Our target is a thioredoxin-like fold domain-containing protein from Emiliania huxleyi: LDGVEVLGLYFSASWCAPCVETTPLLASAYASLRSRGKGLELLLVPQDRSEAAFDEYRGRMPWPSLTLGGQLPAALMGHYQVTSLPALVLLDKSGALI

Our starting binder is an antibody Fv, numbered sequentially along each chain: VH: EVKLLESGPGLVQPSQTLSLTCTVSGFSLTDYGVSWVRQPPGKGLEWIAAIFSDGYKLYNSALKSRLSINRDTSKSQVFLKMNSLQTEDTAIYFCTRGGGIKSREYWGPGTMVTVSS VL: DIQMTQSPPSLSASLGDKVTITCQASQDVFDRLAWYQQKPGKAPRQLIRYASTLQLGTPSRFSGSGSGRDFSFSISNVASEDIASYYCLQMLGPRTFGAGTKLEIK

Here is the predicted structure of the unmutated complex.
């Protein structure tokens, strides 16, 4: 949390073809922004259906992930009204939607 | 029990195309990806290519123009093709199932491919 | 592709020594680095993943550290069964192995 100016919630899953294509682009952008000292952090909100698929997919991402199948991923989907994947929800350091 | 087994031609001539098959059991290719790694005799490991559980592919960029990785999930097989073989492509070729934080990797025993006229 | 510079290419150690092998990536790979052991005539075995996470069956005398571009692998209390070649592998995008380090016991 320290030094984070923007938190991005990345809603994604390996079964989602647009997600699979988006993830490497997002990884490149993330690396670029962090190398320039931007206070950006991303957090995977996983929607994968199996632990094995989730484990492989998250390994392609340099950012942390929420636990698959916990209450929090579903709660965040509802709270931010995410109805399709992929989605990126950006929050400021106070937790307010940007 | 997770197993991987490589099969291929053994001896091929320069300029020919290498076709390798990795036959897997004990897991589904829709749950775990497979990678190919080679090792020339007496030398180090070289990563070649992978196909992930969702079908996403990665290639060693130095080899990419000569490579194709594909799979048949219903037959539990992963295929590697390498065009325009040269003598430096002589190596043991391994296929591997990647692991995550909770699961281990598995490797096949490897198959020797010799490129010689 | 990301290049990995592994040092040293070979090591000679006495039983009980501590040895350290390093890998440097040409760009930031975060913690996406693994360490492998390969005994002669065998397939490689992953010992450590995510820079420092020991894999099932890896003795605790093995350790890994580092992040970003600079990584270290150490064996404390070297034993005769540790005679092998060791490789790092970066796992961000297309994978790249280090050139390897051959460990011998004198």
């Amino acid at each position: 949390l320290d030094g984070v100016e923007v938190l991005g919630l990345y809603f994604s899953a390996s079964w989602c073809a647009p997600c699979v294509e988006t993830t490497p682009l997002l990884a490149s952008a993330y690396a670029s922004l962090r190398s320039r000292g931007k206070g950006l952090e991303l957090l995977l909100v996983p929607q994968d259906r199996s632990e094995a698929a989730f484990d492989e997919y998250r390994g392609r991402m340099p950012w942390p992930s929420l636990t698959l199948g916990g209450q929090l991923p579903a709660a965040l989907m509802g709270h931010y009204q995410v109805t399709s994947l992929p989605a990126l929800v950006l929050l400021d350091k106070s937790g307010a939607l940007i | 029990e997770v197993k991987l087994l490589e099969s291929g031609p053994g001896l091929v001539q320069p300029s020919q195309t290498l076709s390798l098959t990795c036959t897997v059991s004990g897991f589904s290719l829709t749950d775990y990806g497979v990678s190919w790694v080679r090792q020339p005799p007496g030398k180090g490991l070289e990563w070649i290519a992978a196909i992930f559980s969702d079908g996403y592919k990665l290639y060693n960029s130095a080899l990419k123009s000569r490579l194709s990785i594909n799979r048949d999930t219903s037959k539990s097989q992963v295929f590697l093709k390498m065009n325009s073989l040269q003598t430096e492509d002589t190596a043991i070729y391994f296929c591997t199932r990647g692991g995550g934080i909770k699961s281990r990797e598995y490797w096949g025993p490897g198959t020797m491919v010799t490129v010689s006229s | 592709d990301i290049q990995m510079t592994q040092s040293p290419p070979s090591l000679s150690a006495s039983l009980g020594d501590k040895v350290t092998i390093t890998c440097q990536a040409s760009q930031d790979v975060f913690d996406r680095l693994a360490w492998y052991q390969q005994k002669p005539g065998k397939a490689p075995r992953q010992l450590i993943r995510y820079a420092s996470t020991l894999q099932l069956g890896t003795p605790s005398r093995f350790s890994g550290s580092g992040s970003g571009r600079d990584f270290s692998f150490s064996i404390s209390n070297v034993a005769s069964e540790d005679i092998a070649s060791y490789y790092c592998l970066q796992m961000l995008g297309p994978r790249t192995f280090g050139a390897g380090t051959k460990l011998e016991i004198k």

The site centers on a charged target helix, Glu51 to Arg60, and the loop that follows it. At the start, the heavy chain meets Ala52, Asp55, Glu56, Arg58 and Arg60 on the helix, while the light chain reaches Met61 and Pro62 in the loop. All the structures and binding effects here come from computation, with nothing measured. Each round mutates the best design so far, which we'll call the reference.

We begin with light-chain F30V, which taken alone is predicted to bind more tightly than the reference. Phe30 lies against target Tyr30, Ala31 and Pro62, whereas valine only grazes Pro62, Trp63 and Pro64. The binder shifts, and heavy-chain Ile101 and Lys102 gain backbone hydrogen bonds to target Glu51. Perhaps the smaller side chain allows a better overall fit. We keep F30V.

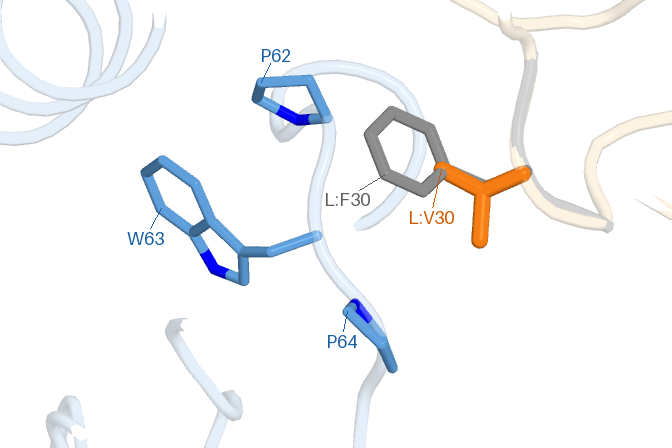
Light-chain F30V near target Pro62, Trp63 and Pro64, with the old binder laid onto the new pose, the old side chain gray, the new one orange and target residues blue. Here and below, any dashes link polar atoms that lie close in one sampled model; some don't hold up in repeat predictions, and the text doesn't count them.

Assuming the binder acquires heavy-chain G33S, the complex is expected to be less stable. Gly33 makes a backbone hydrogen bond to target Glu56, which serine hardly reaches. The pose moves, and the new bonds to target Glu51 go too. There may be little room for a side chain here, so glycine stays.

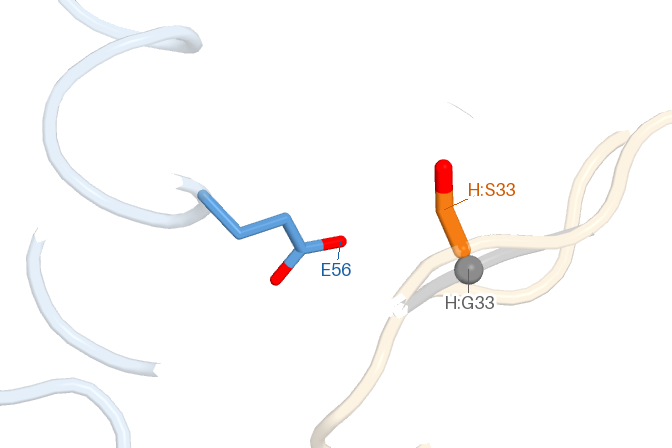
Heavy-chain G33S near target Glu56, with the old binder laid onto the new pose.

So here's the deal with light-chain L92W: predicted binding is far worse. Leu92 rests against target Pro62, and with tryptophan the binder cannot be placed reliably. The large ring may crowd the loop, though we have no contacts to confirm that.

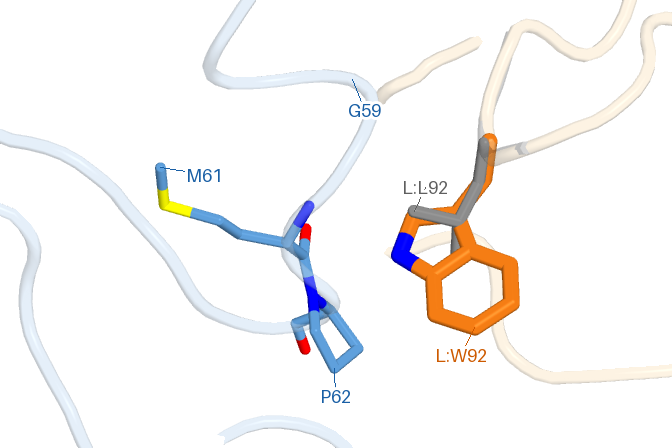
Light-chain L92W laid onto the earlier pose, near target Gly59, Met61 and Pro62.

For light-chain Y50R, the computed call is worse. Tyr50 hydrogen-bonds to target Asp55 and Arg58 and leans on the latter. Arginine gives that up and puts a positive charge beside Arg58, a plausible source of repulsion. The pose shifts, and we stay with tyrosine.

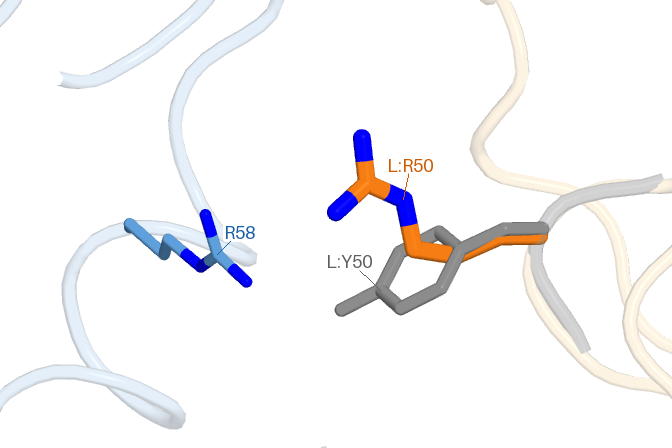
Light-chain Y50R near target Arg58, with the old binder laid onto the new pose.

In models of the complex, light-chain R32L binds more favorably than the reference. Arg32 hydrogen-bonds to the backbone of target Arg58, Met61 and Trp63; leucine keeps only the packing against Arg58. That target arginine also loses its hydrogen bond to light-chain Tyr50 but gains a salt bridge to light-chain Asp31. Removing a neighboring positive charge may outweigh the lost bonds. R32L joins the reference.

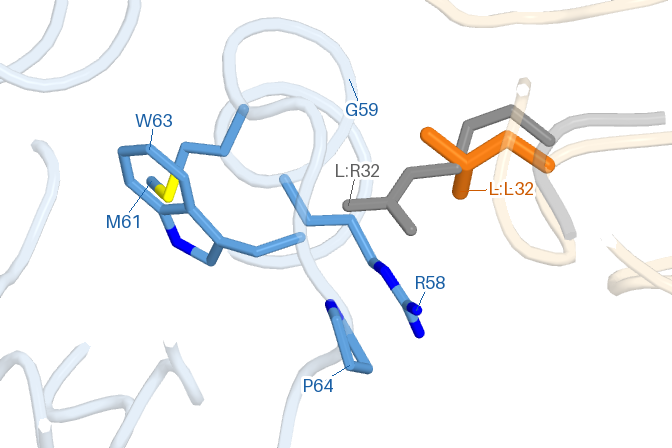
Light-chain R32L near target Arg58, Met61 and Trp63.

Taken alone, heavy-chain I101V is predicted to bind about as tightly as the reference. Both residues make a backbone hydrogen bond to target Glu51, which need not depend on side-chain length. We retain isoleucine.

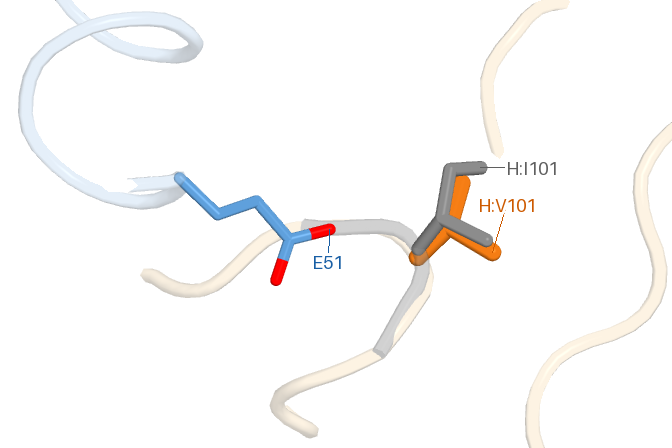
Heavy-chain I101V beside target Glu51.

If the binder acquires heavy-chain Y56W, the modelled complex is about as stable as before. Either aromatic ring lies against target Arg60, and the larger one apparently adds nothing. Tyrosine stays.

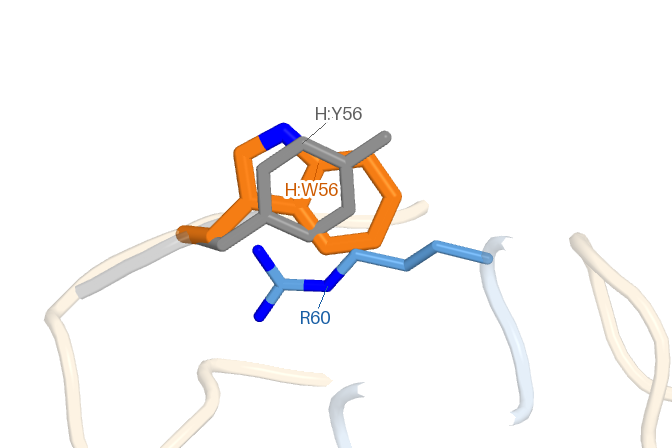
Heavy-chain Y56W beside target Arg60.

Here's the story with heavy-chain F52L/light-chain L92I: the pair is predicted to bind worse. Leucine at 52 still meets target Glu56, but isoleucine at 92 only brushes target Met61 and Pro62, where leucine sits snugly. Light-chain Tyr50 also loses its packing against target Arg58. Side-chain shape may matter, but we cannot divide the blame, and neither mutation is kept.

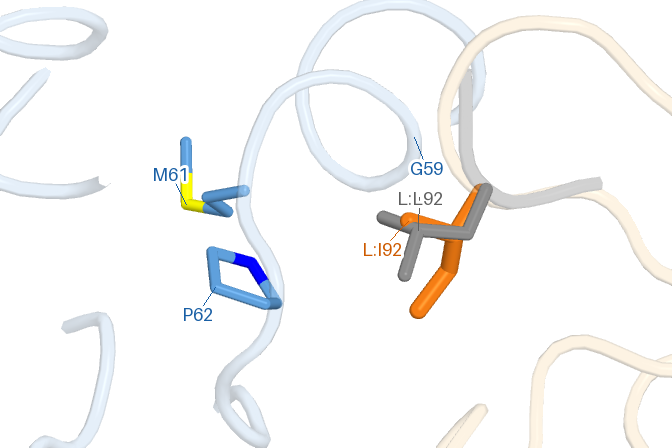
Light-chain L92I near target Gly59, Met61 and Pro62.

For heavy-chain I101N/light-chain L32E, the predicted call is worse. Glu32 trades packing for a salt bridge with target Arg58, and the backbone hydrogen bond at 101 moves from target Glu51 to Asp55. Heavy-chain Lys102 swaps its backbone bond to Glu51 for a salt bridge, while light-chain Arg49 loses its bridge to Asp55. New charge pairs, then, do not guarantee a net gain. We drop both mutations, without knowing which one costs us.

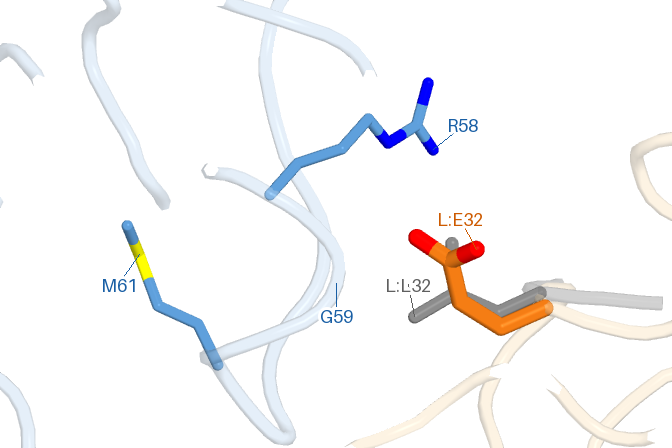
Light-chain L32E near target Arg58, Gly59 and Met61.

In the modelled complex, heavy-chain S53N/S103G binds more favorably than the reference. Asn53 keeps the backbone hydrogen bond to target Glu56 and replaces serine's other hydrogen bond with packing. Gly103 gives up a faint contact with target Glu51. Elsewhere in the heavy chain, Ile101 and Lys102 lose their backbone bonds to Glu51, Ile101 settles against target Glu51 and Phe54, and Asp54 no longer sits close to the like-charged Glu56. Better packing and less repulsion could explain the gain. We carry both mutations forward, crediting neither alone.

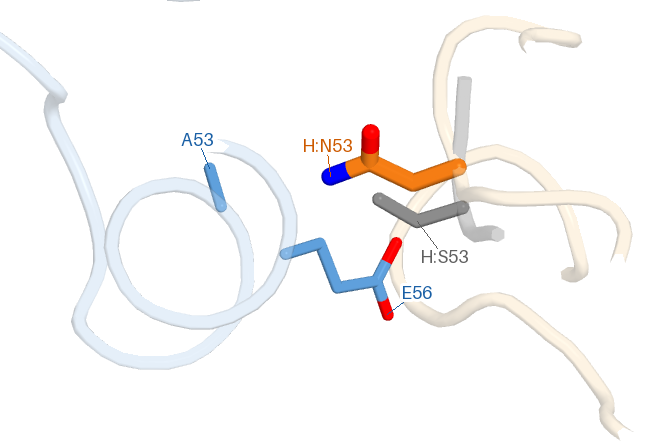
Heavy-chain S53N near target Ala53 and Glu56.

On its own, light-chain L92N is expected to bind far less tightly than the reference. Leucine's packing against target Pro62 gives way to glancing contacts with Gly59, Met61 and Pro62. Together with the tryptophan and isoleucine rounds, this suggests the spot needs both leucine's hydrophobicity and its shape.

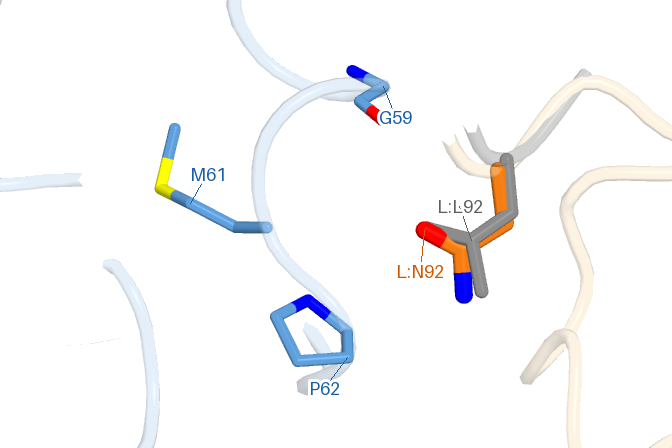
Light-chain L92N near target Gly59, Met61 and Pro62.

Assuming the binder takes on light-chain Y50A, the complex is predicted to be far less stable. In the reference, Tyr50 hydrogen-bonds to target Asp55 and lies against Arg58. The variant has no dependable pose, but a methyl group presumably cannot do either job.

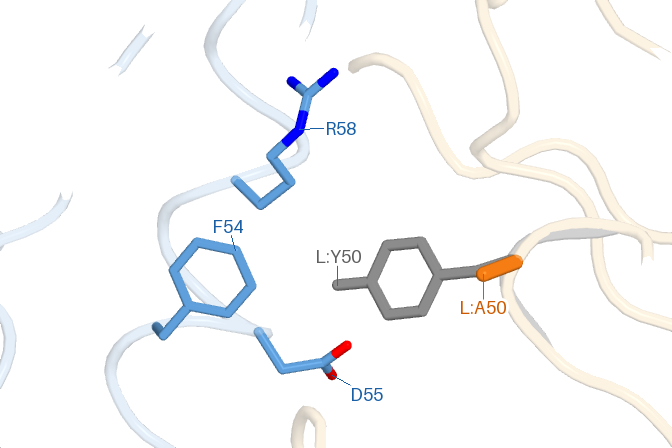
Light-chain Y50A laid onto the earlier pose, near target Phe54, Asp55 and Arg58.

So what about light-chain R49K? Predicted binding is about the same. This framework position forms a salt bridge to target Asp55 with either residue, so the positive charge seems to be what counts. The reference keeps arginine.

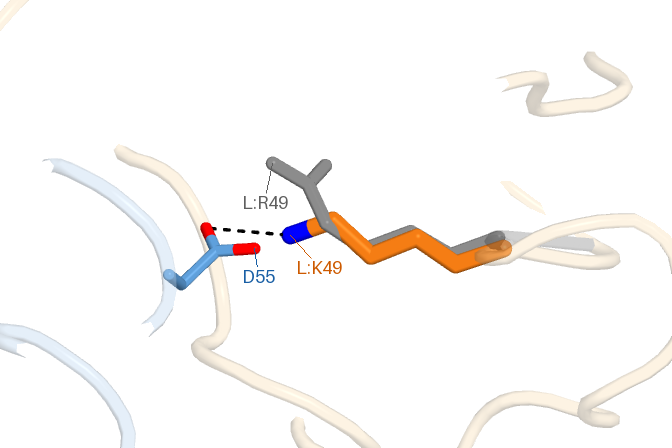
Light-chain R49K beside target Asp55.

For heavy-chain Y32R/light-chain R49L, the computed call is far worse. Arginine at 32 still meets target Ala52, but leucine at 49 loses the bridge to target Asp55 and finds no lasting contact. Heavy-chain Ile101 also comes off target Glu51 and Phe54. The missing bridge is a reasonable suspect, although this round does not isolate it.

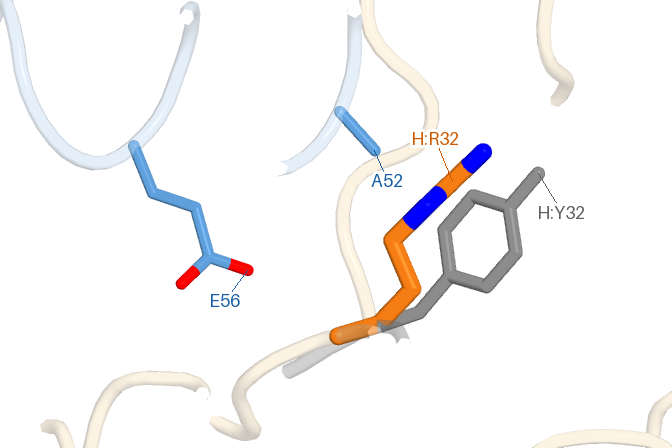
Heavy-chain Y32R near target Ala52 and Glu56.

As modelled, heavy-chain D54F/I101V binds far less favorably than the reference. Asp54 normally pairs with target Arg60, and Ile101 touches target Glu51 and Phe54; the variant yields no trustworthy pose. Phenylalanine cannot form that salt bridge. But we can't clear valine either, since its neutral round came before Ile101 gained this packing.

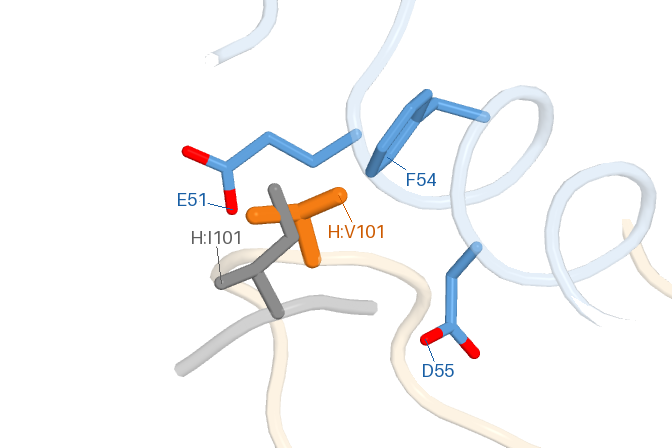
Heavy-chain I101V, with the variant laid onto the earlier pose, near target Glu51, Phe54 and Asp55.

Taken alone, heavy-chain F52V is predicted to bind far less tightly than the reference. Valine still contacts target Glu56, but heavy-chain Gly33 and Asn53 both lose their backbone hydrogen bonds to it. The phenylalanine ring may help hold this arrangement in place, and we keep it.

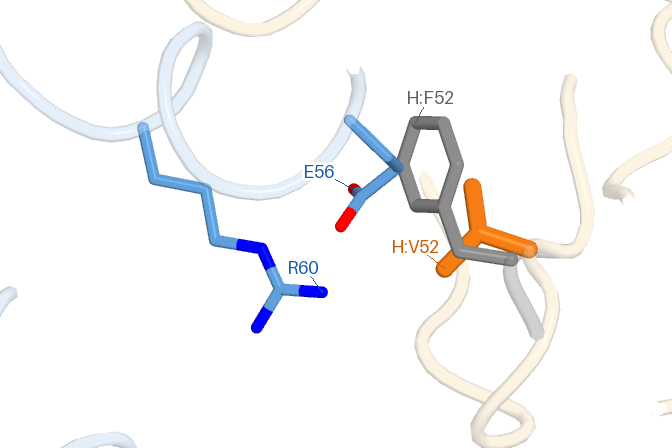
Heavy-chain F52V near target Glu56 and Arg60.

If the binder acquires heavy-chain K102H, the complex is expected to be about as stable as before. Lysine only skims target Glu51, while histidine hydrogen-bonds to it through both backbone and side chain. The contacts don't explain why this brings no gain. Lysine stays.

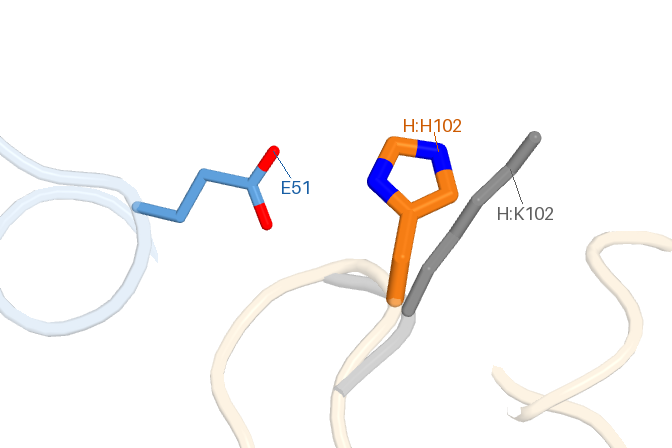
Heavy-chain K102H beside target Glu51.

The best design therefore carries light-chain F30V/R32L and heavy-chain S53N/S103G. It is predicted to bind far better than the start, with a confidently modelled interface.

Here is its sequence: VH: EVKLLESGPGLVQPSQTLSLTCTVSGFSLTDYGVSWVRQPPGKGLEWIAAIFNDGYKLYNSALKSRLSINRDTSKSQVFLKMNSLQTEDTAIYFCTRGGGIKGREYWGPGTMVTVSS VL: DIQMTQSPPSLSASLGDKVTITCQASQDVVDLLAWYQQKPGKAPRQLIRYASTLQLGTPSRFSGSGSGRDFSFSISNVASEDIASYYCLQMLGPRTFGAGTKLEIK

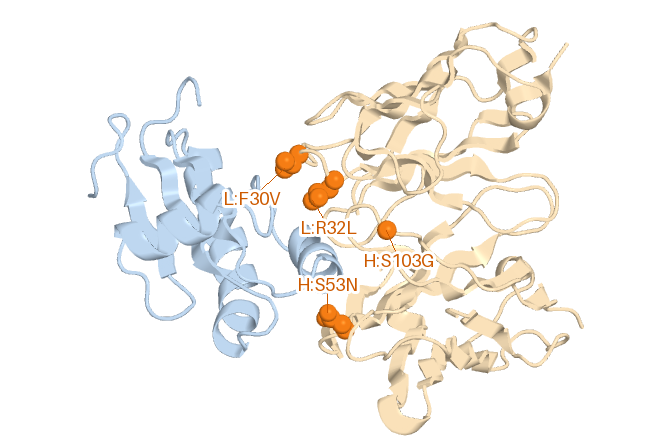
The whole final complex, with the target pale blue, the binder pale orange and the side chains that differ from the start as orange spheres.

So what does this target want? Along its helix, the predictions favor complementary charges: arginine or lysine at light-chain 49 for target Asp55, and aspartate at heavy-chain 54 for target Arg60. Around target Glu56, they favor backbone hydrogen bonds from heavy-chain Gly33 and Asn53, with Phe52 alongside. An aromatic ring at heavy-chain 56 covers target Arg60, and heavy-chain Ile101 lies against target Glu51 and Phe54.

In the light chain, they favor Tyr50 between target Asp55 and Arg58, uncharged Leu32 against Arg58, Leu92 against target Pro62, and a compact Val30 by target Trp63 and Pro64. They argue against arginine at light-chain 32 or 50, a bulky or polar residue at light-chain 92, serine at heavy-chain 33, and removing the ring at light-chain 50 or heavy-chain 52.